A protein surface built mostly from β-strands poses a mixed chemical problem. Aromatic side chains need cover, charged ones need partners or water, and exposed backbone groups accept hydrogen bonds only from certain directions. Here an 89-residue minibinder faces such a site on a bacterial DUF1737 domain-containing protein.

Target sequence: MKGYRFITSDDTSEFCHRVTEAISNGWKLYGEPKMTFDKKRGVMRCAQAVIKNSPQKKYSKKMKLSSI

Starting binder: GNEPENGRLLEADAELFLQHLIEHPMPPEVGANAVMSNFDGPLTEADARALRRFIRAMDREVRRLGVSREIRRLWRRIRRALRRRLREM

Predicted complex (target, then binder):
Amino acid sequence: MKGYRFITSDDTSEFCHRVTEAISNGWKLYGEPKMTFDKKRGVMRCAQAVIKNSPQKKYSKKMKLSSI
Amino acid sequence: GNEPENGRLLEADAELFLQHLIEHPMPPEVGANAVMSNFDGPLTEADARALRRFIRAMDREVRRLGVSREIRRLWRRIRRALRRRLREM
Repeated sequence: MKGYRFITSDDTSEFCHRVTEAISNGWKLYGEPKMTFDKKRGVMRCAQAVIKNSPQKKYSKKMKLSSI
Repeated sequence: GNEPENGRLLEADAELFLQHLIEHPMPPEVGANAVMSNFDGPLTEADARALRRFIRAMDREVRRLGVSREIRRLWRRIRRALRRRLREM
């Protein structure tokens, strides 16, 4: 069973901290980082997906995961 | 403050999540968990508002880009799972 997170943040040191924290907790980068301009707030938004094998915190869905 | 959710999941993030769905499709419950991972603990009222705004922004992005039927179906299934989580709060 795989865990999956989609980390989003403003393009600040917070983004780096959140991604680094995930890596230090055993998550791996999945796909490329993505960015877009948030016109309403005038800042860039960043995203990075991360995955983790066998997080074991989920209780039931795993037995239905034939397509992964 | 006590409400950091404004920096966690915003309407602008819909474009990023949709690009990711197109590049790396996943089972709908996995996609819903990915979105929900931006909230700490049980959903607050502010979290629910942010999630509803994100869902609306995703609906707009899916229409705007004219994504494939497969990606549109994937998003609808993710949306259903997210709405279920909102009802359970």

The binder meets the target with its first two helices and nearby loops. All structures and binding effects are computed, with a model scoring each interface, and none is measured. Each design makes replacements in the running best, initially the starting binder, and is compared with it.

## Design 1: Just before helix 1

What does L10T do in the loop leading into the binder's first helix?

Prediction: Binding is improved. Leucine lies against the target's R41 and R45, whereas threonine only grazes them and the target's D38. A small polar residue may suit this charged neighborhood better, though the contacts alone do not explain the gain. L10T is carried forward.

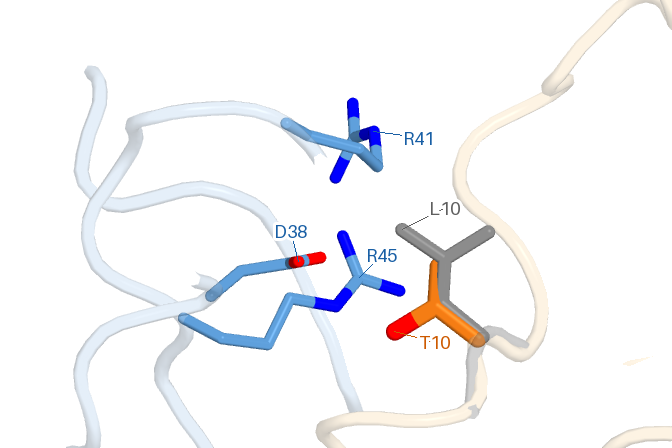
L10T near target D38, R41 and R45, with the old side chain gray, the new one orange and target residues blue. Only one of the repeated predictions is pictured each time, with dashes for its possible hydrogen bonds; the text follows the consensus of the predictions, so the two can differ.

## Design 2: Just after helix 1

How does H24N fare in the loop on the other side of that helix?

Prediction: It scores below the running best. Histidine covers the target's Y30 and G31, but asparagine reaches only Y30. The smaller, more polar side chain probably covers this patch less well.

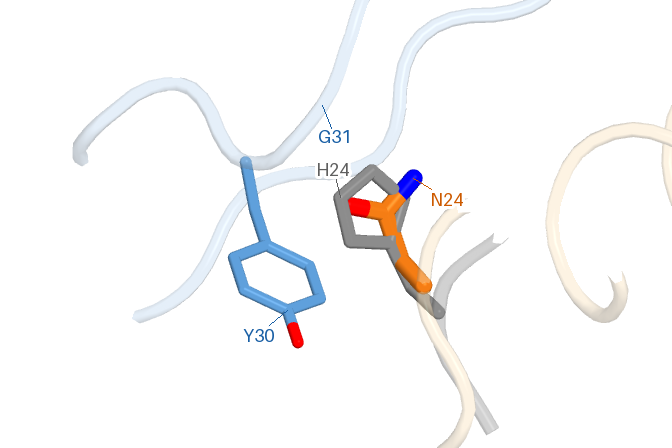
H24N beside target Y30 and G31.

## Design 3: An amide in helix 2

What happens with N38H, in the binder's second helix?

Prediction: Affinity decreases sharply. Asparagine hydrogen-bonds to the target's F6 backbone, T8 and R18, and histidine keeps the F6 and T8 bonds. Backbone bonds from binder G7, R8 and A34 also disappear, suggesting that the ring disturbs the fit well beyond its own position.

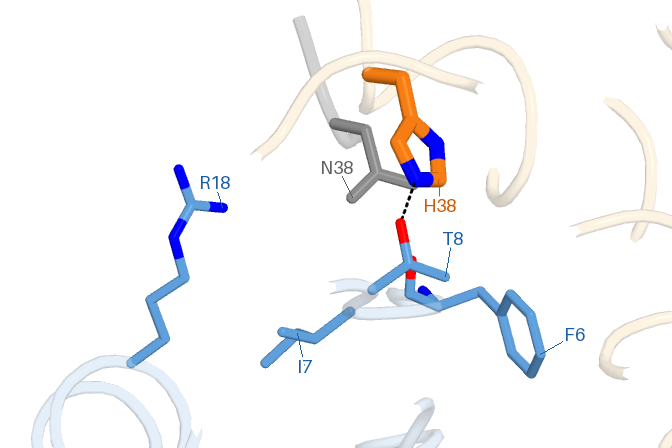
N38H with target F6, I7, T8 and R18.

## Design 4: Both helices

What follows from A12N in helix 1 together with S37Y/N38T in helix 2?

Prediction: The design is far inferior by the score. Binder N12 adds a hydrogen bond to the target's F37 backbone, and binder Y37 spreads over target Y4, R5, W27 and L65. Binder T38, however, merely brushes target F6, without asparagine's hydrogen bonds. That loss is a plausible cause, but the replacements cannot be separated.

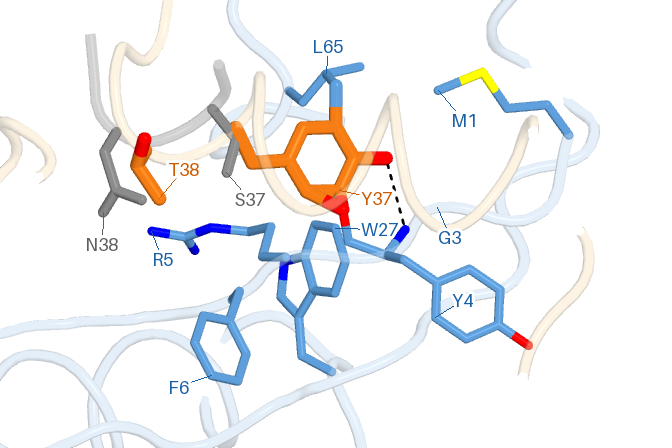
S37Y/N38T with target Y4, R5, F6, W27 and L65.

## Design 5: Two loops and helix 2

How does the binder respond to G7S/M26I/N38F?

Prediction: Binding is greatly reduced. Binder S7 loses glycine's backbone bond to target R45, while I26 still rests against target Y4, as methionine does. Phenylalanine at 38 has no side-chain donor or acceptor and hardly meets target T8. The neighboring backbone bond between binder A34 and target F6 goes too, again casting suspicion on position 38.

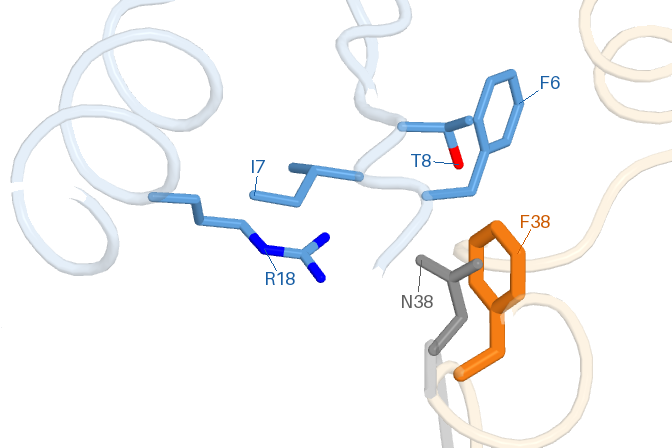
N38F with target F6, I7, T8 and R18.

## Design 6: The start of the chain and helix 1

What is the effect of E5Q in the opening loop with D13Q/L16M in helix 1?

Prediction: The score falls far below the running best. The model cannot place this binder reliably, so its new contacts are unknown. Beforehand, binder E5 touches target R41, D13 bonds to target T8 and R45, and L16 nestles among target F6, K34, M35, T36, R45, C46 and A47. Removing a salt bridge while reshaping that nonpolar contact may be too disruptive.

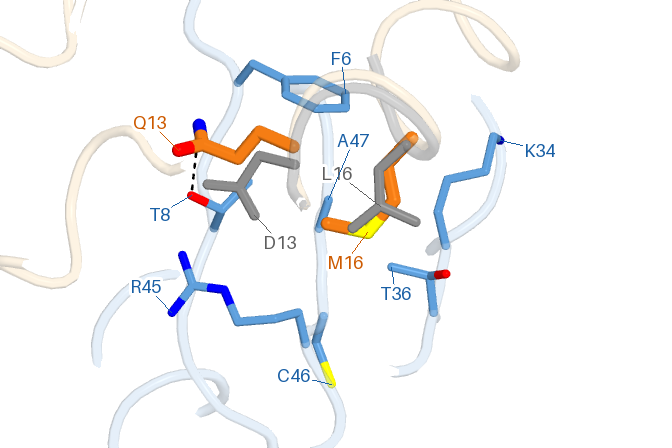
D13Q/L16M with target F6, T8, K34, T36, R45 and A47.

## Design 7: An acid in helix 1

What does D13L do by itself?

Prediction: It is expected to diminish binding severely. Again no reliable arrangement of the complex emerges. Leucine branches like aspartate but can form neither its salt bridge to target R45 nor its hydrogen bond to target T8, so this spot appears to need polar chemistry.

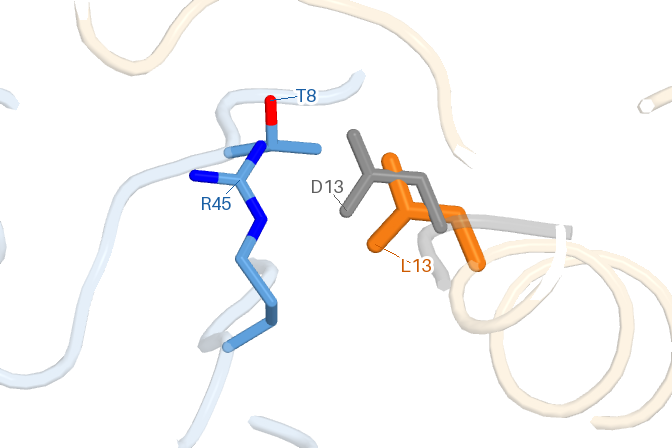
D13L with target T8 and R45.

## Design 8: In and before helix 1

Where does G7D/A12T/L16Y leave the binder?

Prediction: It scores far below the running best. Binder D7 preserves the backbone bond to target R45, and threonine at 12 adds a hydrogen bond to target D38. Tyrosine at 16 reaches the target's A49 backbone but gives up leucine's contacts with M35, T36, R45 and C46. Binder E15 and H20 lose contacts as well, so the large ring may be displacing the helix.

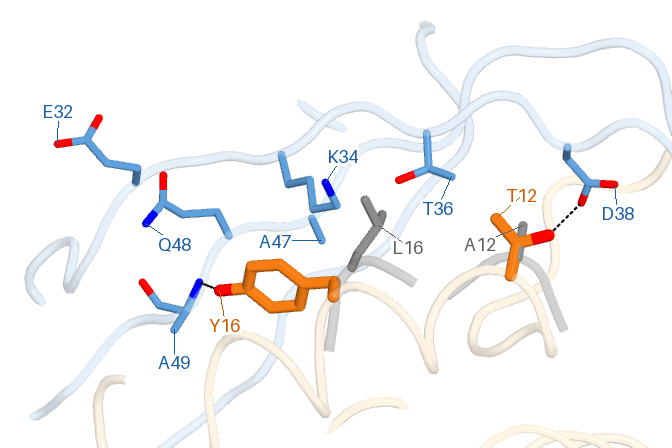
A12T/L16Y with target K34, T36, D38, A47, Q48 and A49.

## Design 9: In and after helix 2

What comes of V30Q in helix 2 and P42E in the following loop?

Prediction: Affinity increases. Glutamine keeps valine's contact with target Y4, and neither residue at 42 holds on to the target. Binder P27 now meets Y4, while binder H20 loses its hydrogen bond to it. These shifts do not reveal which replacement helps, and both are carried forward.

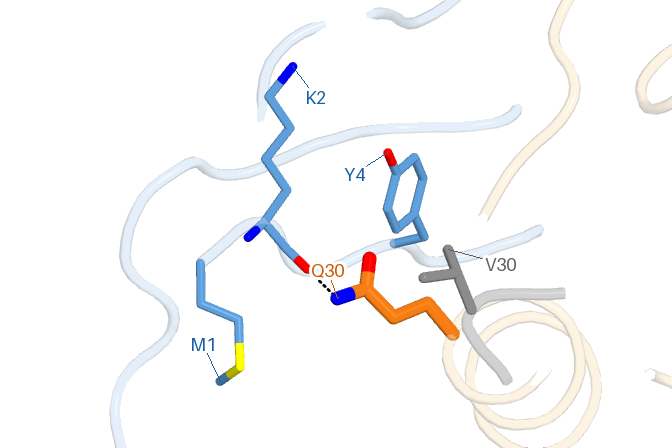
V30Q with target M1, K2 and Y4.

## Design 10: Position 13

How does D13P compare with the running best?

Prediction: It is much inferior by the score. Proline still touches target T8 but forms neither the hydrogen bond to it nor the salt bridge to target R45. Binder R8 and T10 also lose bonds to those residues. Proline lacks a backbone NH, so strain in the helix may add to the cost.

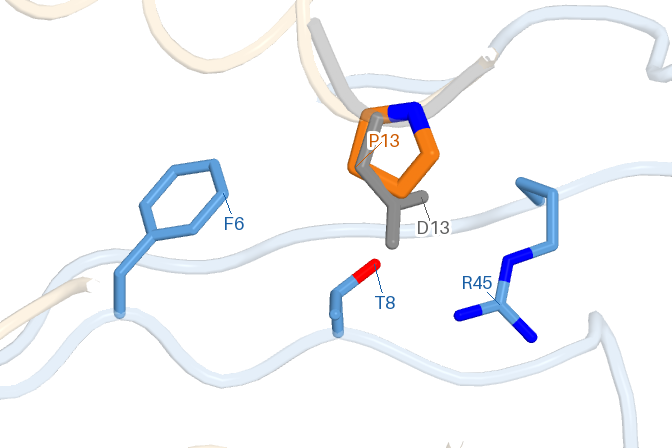
D13P with target F6, T8 and R45.

## Design 11: Neighbors in helix 1

What happens when both side chains lengthen in A12K/D13E?

Prediction: Binding is strongly reduced. Lysine keeps alanine's contact with target D38 and adds T36. Glutamate retains the salt bridge to target R45 but loses the hydrogen bond to target T8, and binder T10 lets go of target R41 and R45. Charge alone may be insufficient at 13, although the lysine could share the blame.

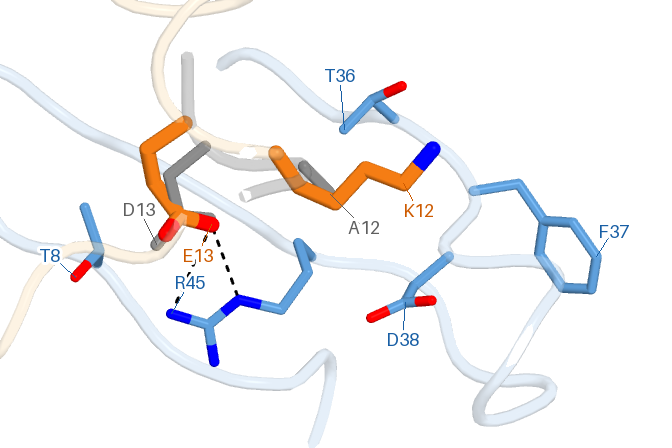
A12K/D13E with target T8, T36, D38 and R45.

## Design 12: The ends of helix 1

What does exchanging two glutamates for nonpolar residues, E11V/E23L, do?

Prediction: The pair diminishes binding. Binder E11 and E23 form salt bridges with target K40 and K34, respectively. Valine finds no lasting contact, and leucine only skims target E32. Leaving the lysines without these partners probably costs something, though either replacement could dominate.

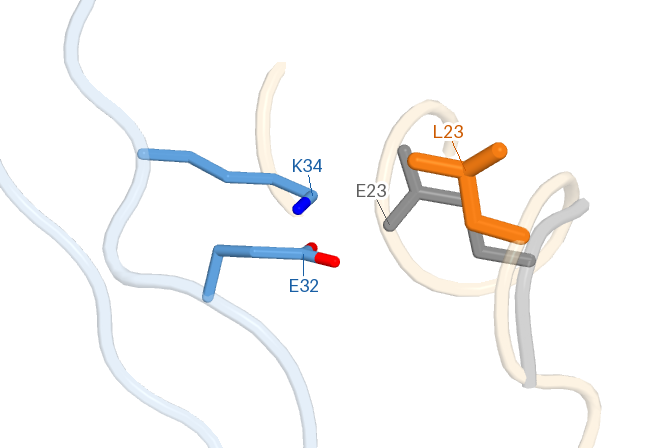
E23L with target E32 and K34.

## Design 13: Positions 26 and 38

How does the binder fare with M26I/N38K?

Prediction: Affinity decreases. Isoleucine maintains the contact with target Y4. Lysine still hydrogen-bonds to target T8, but loses asparagine's bond to the F6 backbone and brings positive charge near target R45. Binder R8 and A34 lose backbone bonds too. As with histidine, keeping part of asparagine's bonding seems insufficient, although M26I is never tested alone.

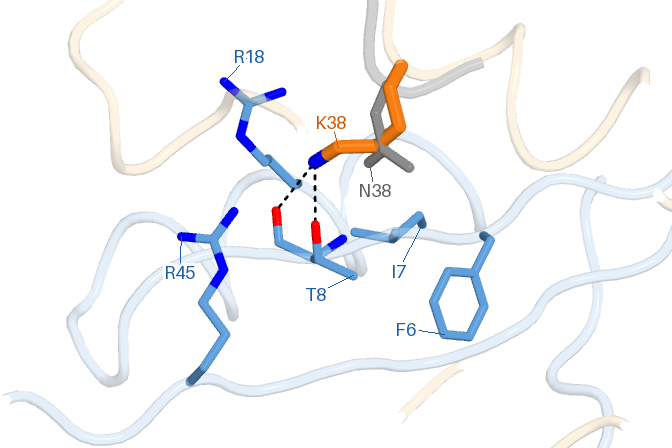
N38K with target F6, I7, T8, R18 and R45.

## Design 14: Position 23

What is the effect of E23Q, which turns an acid in helix 1 into an amide?

Prediction: Binding is essentially unchanged. The salt bridge with target K34 becomes a hydrogen bond, so a neutral polar partner appears to be enough for this lysine. The running best keeps its glutamate.

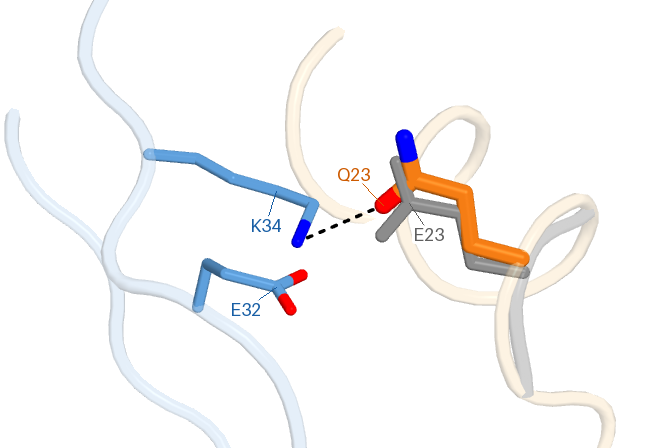
E23Q with target E32 and K34.

## Design 15: Helix 1 and its flanking loops

What does G7E/F17L/H24M bring?

Prediction: The combination boosts binding. Binder E7 keeps the backbone bond to target R45 and adds contact with R41, whose charge it complements. Binder L17 still meets target F6. Methionine at 24 covers both target Y30 and G31, as histidine does and asparagine does not. Binder N6 also gains hydrogen bonds to target R45 and the D10 backbone, while binder T10 loses its bond to R45. No single replacement can take the credit, and all three are carried forward.

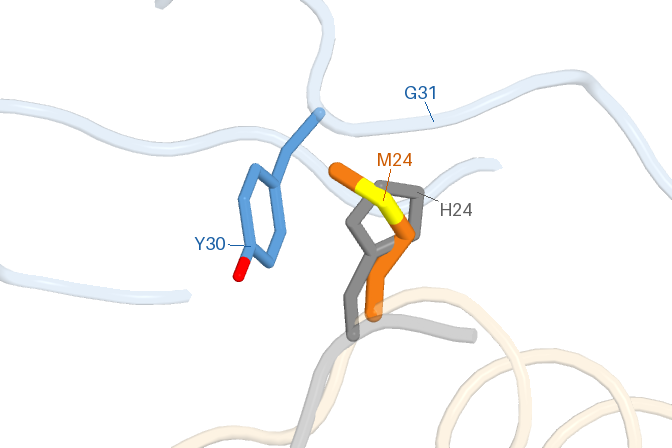
H24M beside target Y30 and G31.

## Design 16: Three separate sites

How does P4E in the opening loop combine with E23Q/N38W in the helices?

Prediction: The design scores far below the running best. Binder E4 loses proline's faint contact with target R41, and Q23 again hydrogen-bonds to target K34. Tryptophan at 38 leans on target F6 and T8 and keeps the F6 backbone bond, but forfeits the bonds to T8 and R18. Binder N6 also loses its hold on target S9 and D10. Given the earlier results, tryptophan is the likeliest cause.

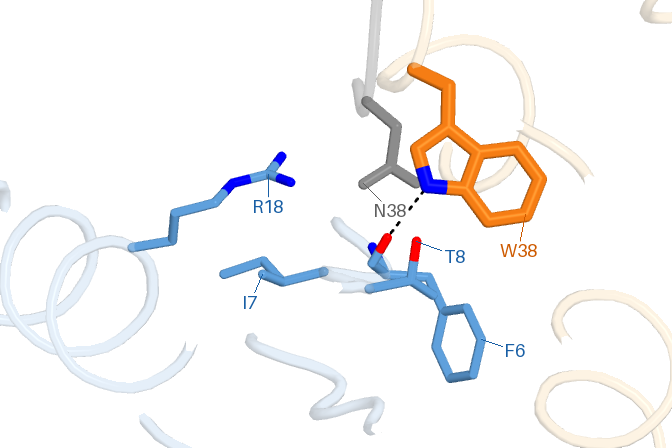
N38W with target F6, I7, T8 and R18.

## Design 17: The opening loop

What does P4N do near the binder's N-terminus?

Prediction: Affinity stays about the same. Proline only brushes target R41, and asparagine has no persistent partner, so this position seems peripheral. The bond from binder N38 to target R18 disappears without evident cost. The running best keeps its proline.

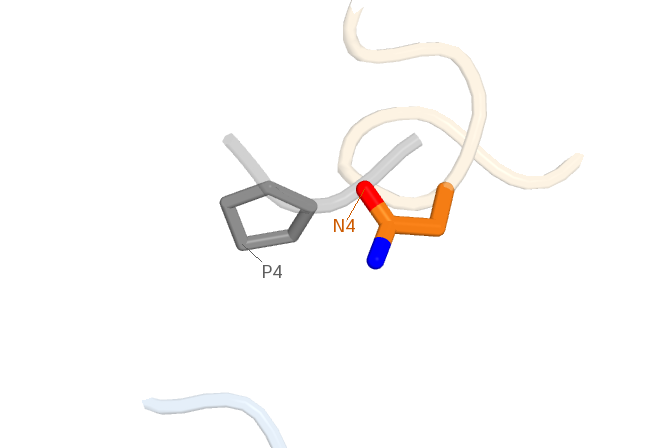
P4N, with the old binder laid onto the new pose and no target residue close enough to be drawn.

## Design 18: The approach to helix 2

What follows from P27W in the connecting loop and Q30H in helix 2?

Prediction: Binding is reduced by a wide margin. Tryptophan loses proline's contact with target Y4 and finds no replacement for it. Histidine stays against Y4 but lacks glutamine's contact with target M1. The rings may fit this corner poorly, or the loop may depend on proline's stiffness. The bond from binder N38 to target R18 also goes, but design 17 suggests that matters little.

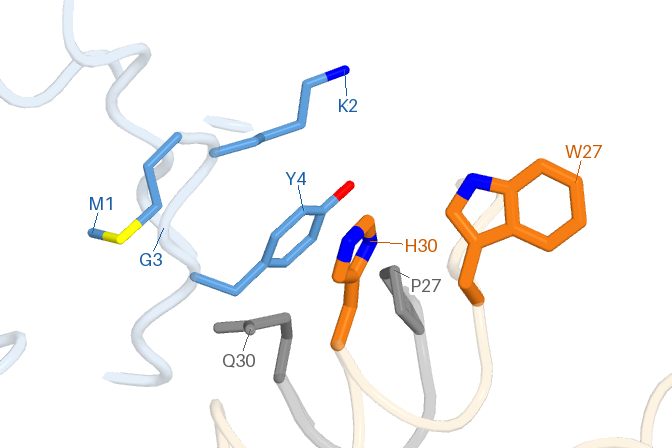
P27W/Q30H with target M1, K2, G3 and Y4.

## Design 19: One site in each helix

What happens with Q19H in helix 1 and A34K in helix 2?

Prediction: The result is far inferior by the score. The model finds no trustworthy placement, leaving only the old contacts to interpret. Binder Q19 lies against target K34. Binder A34 sits against target Y4 and R5, close enough for a backbone-to-backbone bond with F6. A long cationic side chain there could crowd the strand and repel R5, but Q19H may contribute.

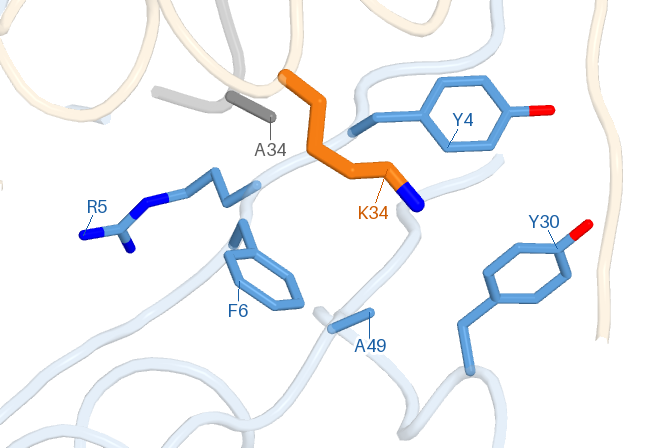
A34K with target Y4, R5, F6, Y30 and A49.

## What this target wants

The overall best is design 15, which carries G7E/L10T/F17L/H24M/V30Q/P42E. It scores far above the starting binder, and its interface is modelled with confidence.

Final binder: GNEPENERLTEADAELLLQHLIEMPMPPEQGANAVMSNFDGELTEADARALRRFIRAMDREVRRLGVSREIRRLWRRIRRALRRRLREM

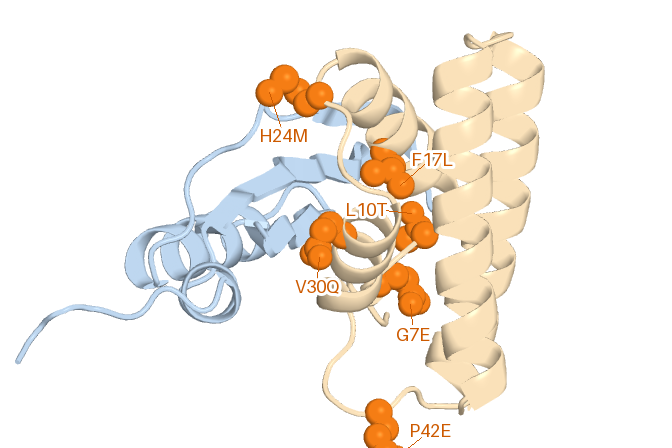
The whole final complex, with the target pale blue, the binder pale orange and the side chains that differ from the start as orange spheres.

The predictions most clearly favor two short polar side chains on the binder: D13, joining target T8 and R45, and N38, bonding to target T8 and the backbone of that strand. Every design that replaces either scores lower, and single replacements confirm the sensitivity of both positions.

Around them, the predictions favor keeping binder L16 against the target's sheet, a small A34 beside target F6, and P27 against target Y4, though these are tested only in combinations. Position 24 appears to need enough side chain to cover target Y30 and G31, and position 17 can meet target F6 with leucine.

Near the target's basic residues, the predictions lean toward polar partners: binder T10 and E7 by target R41, E11 by target K40, and either glutamate or glutamine at 23 by target K34. They argue against making both 11 and 23 nonpolar, against bulky rings at 16, 27 or 38, and against gaining new contacts at the expense of the hydrogen bonds around target F6 and T8.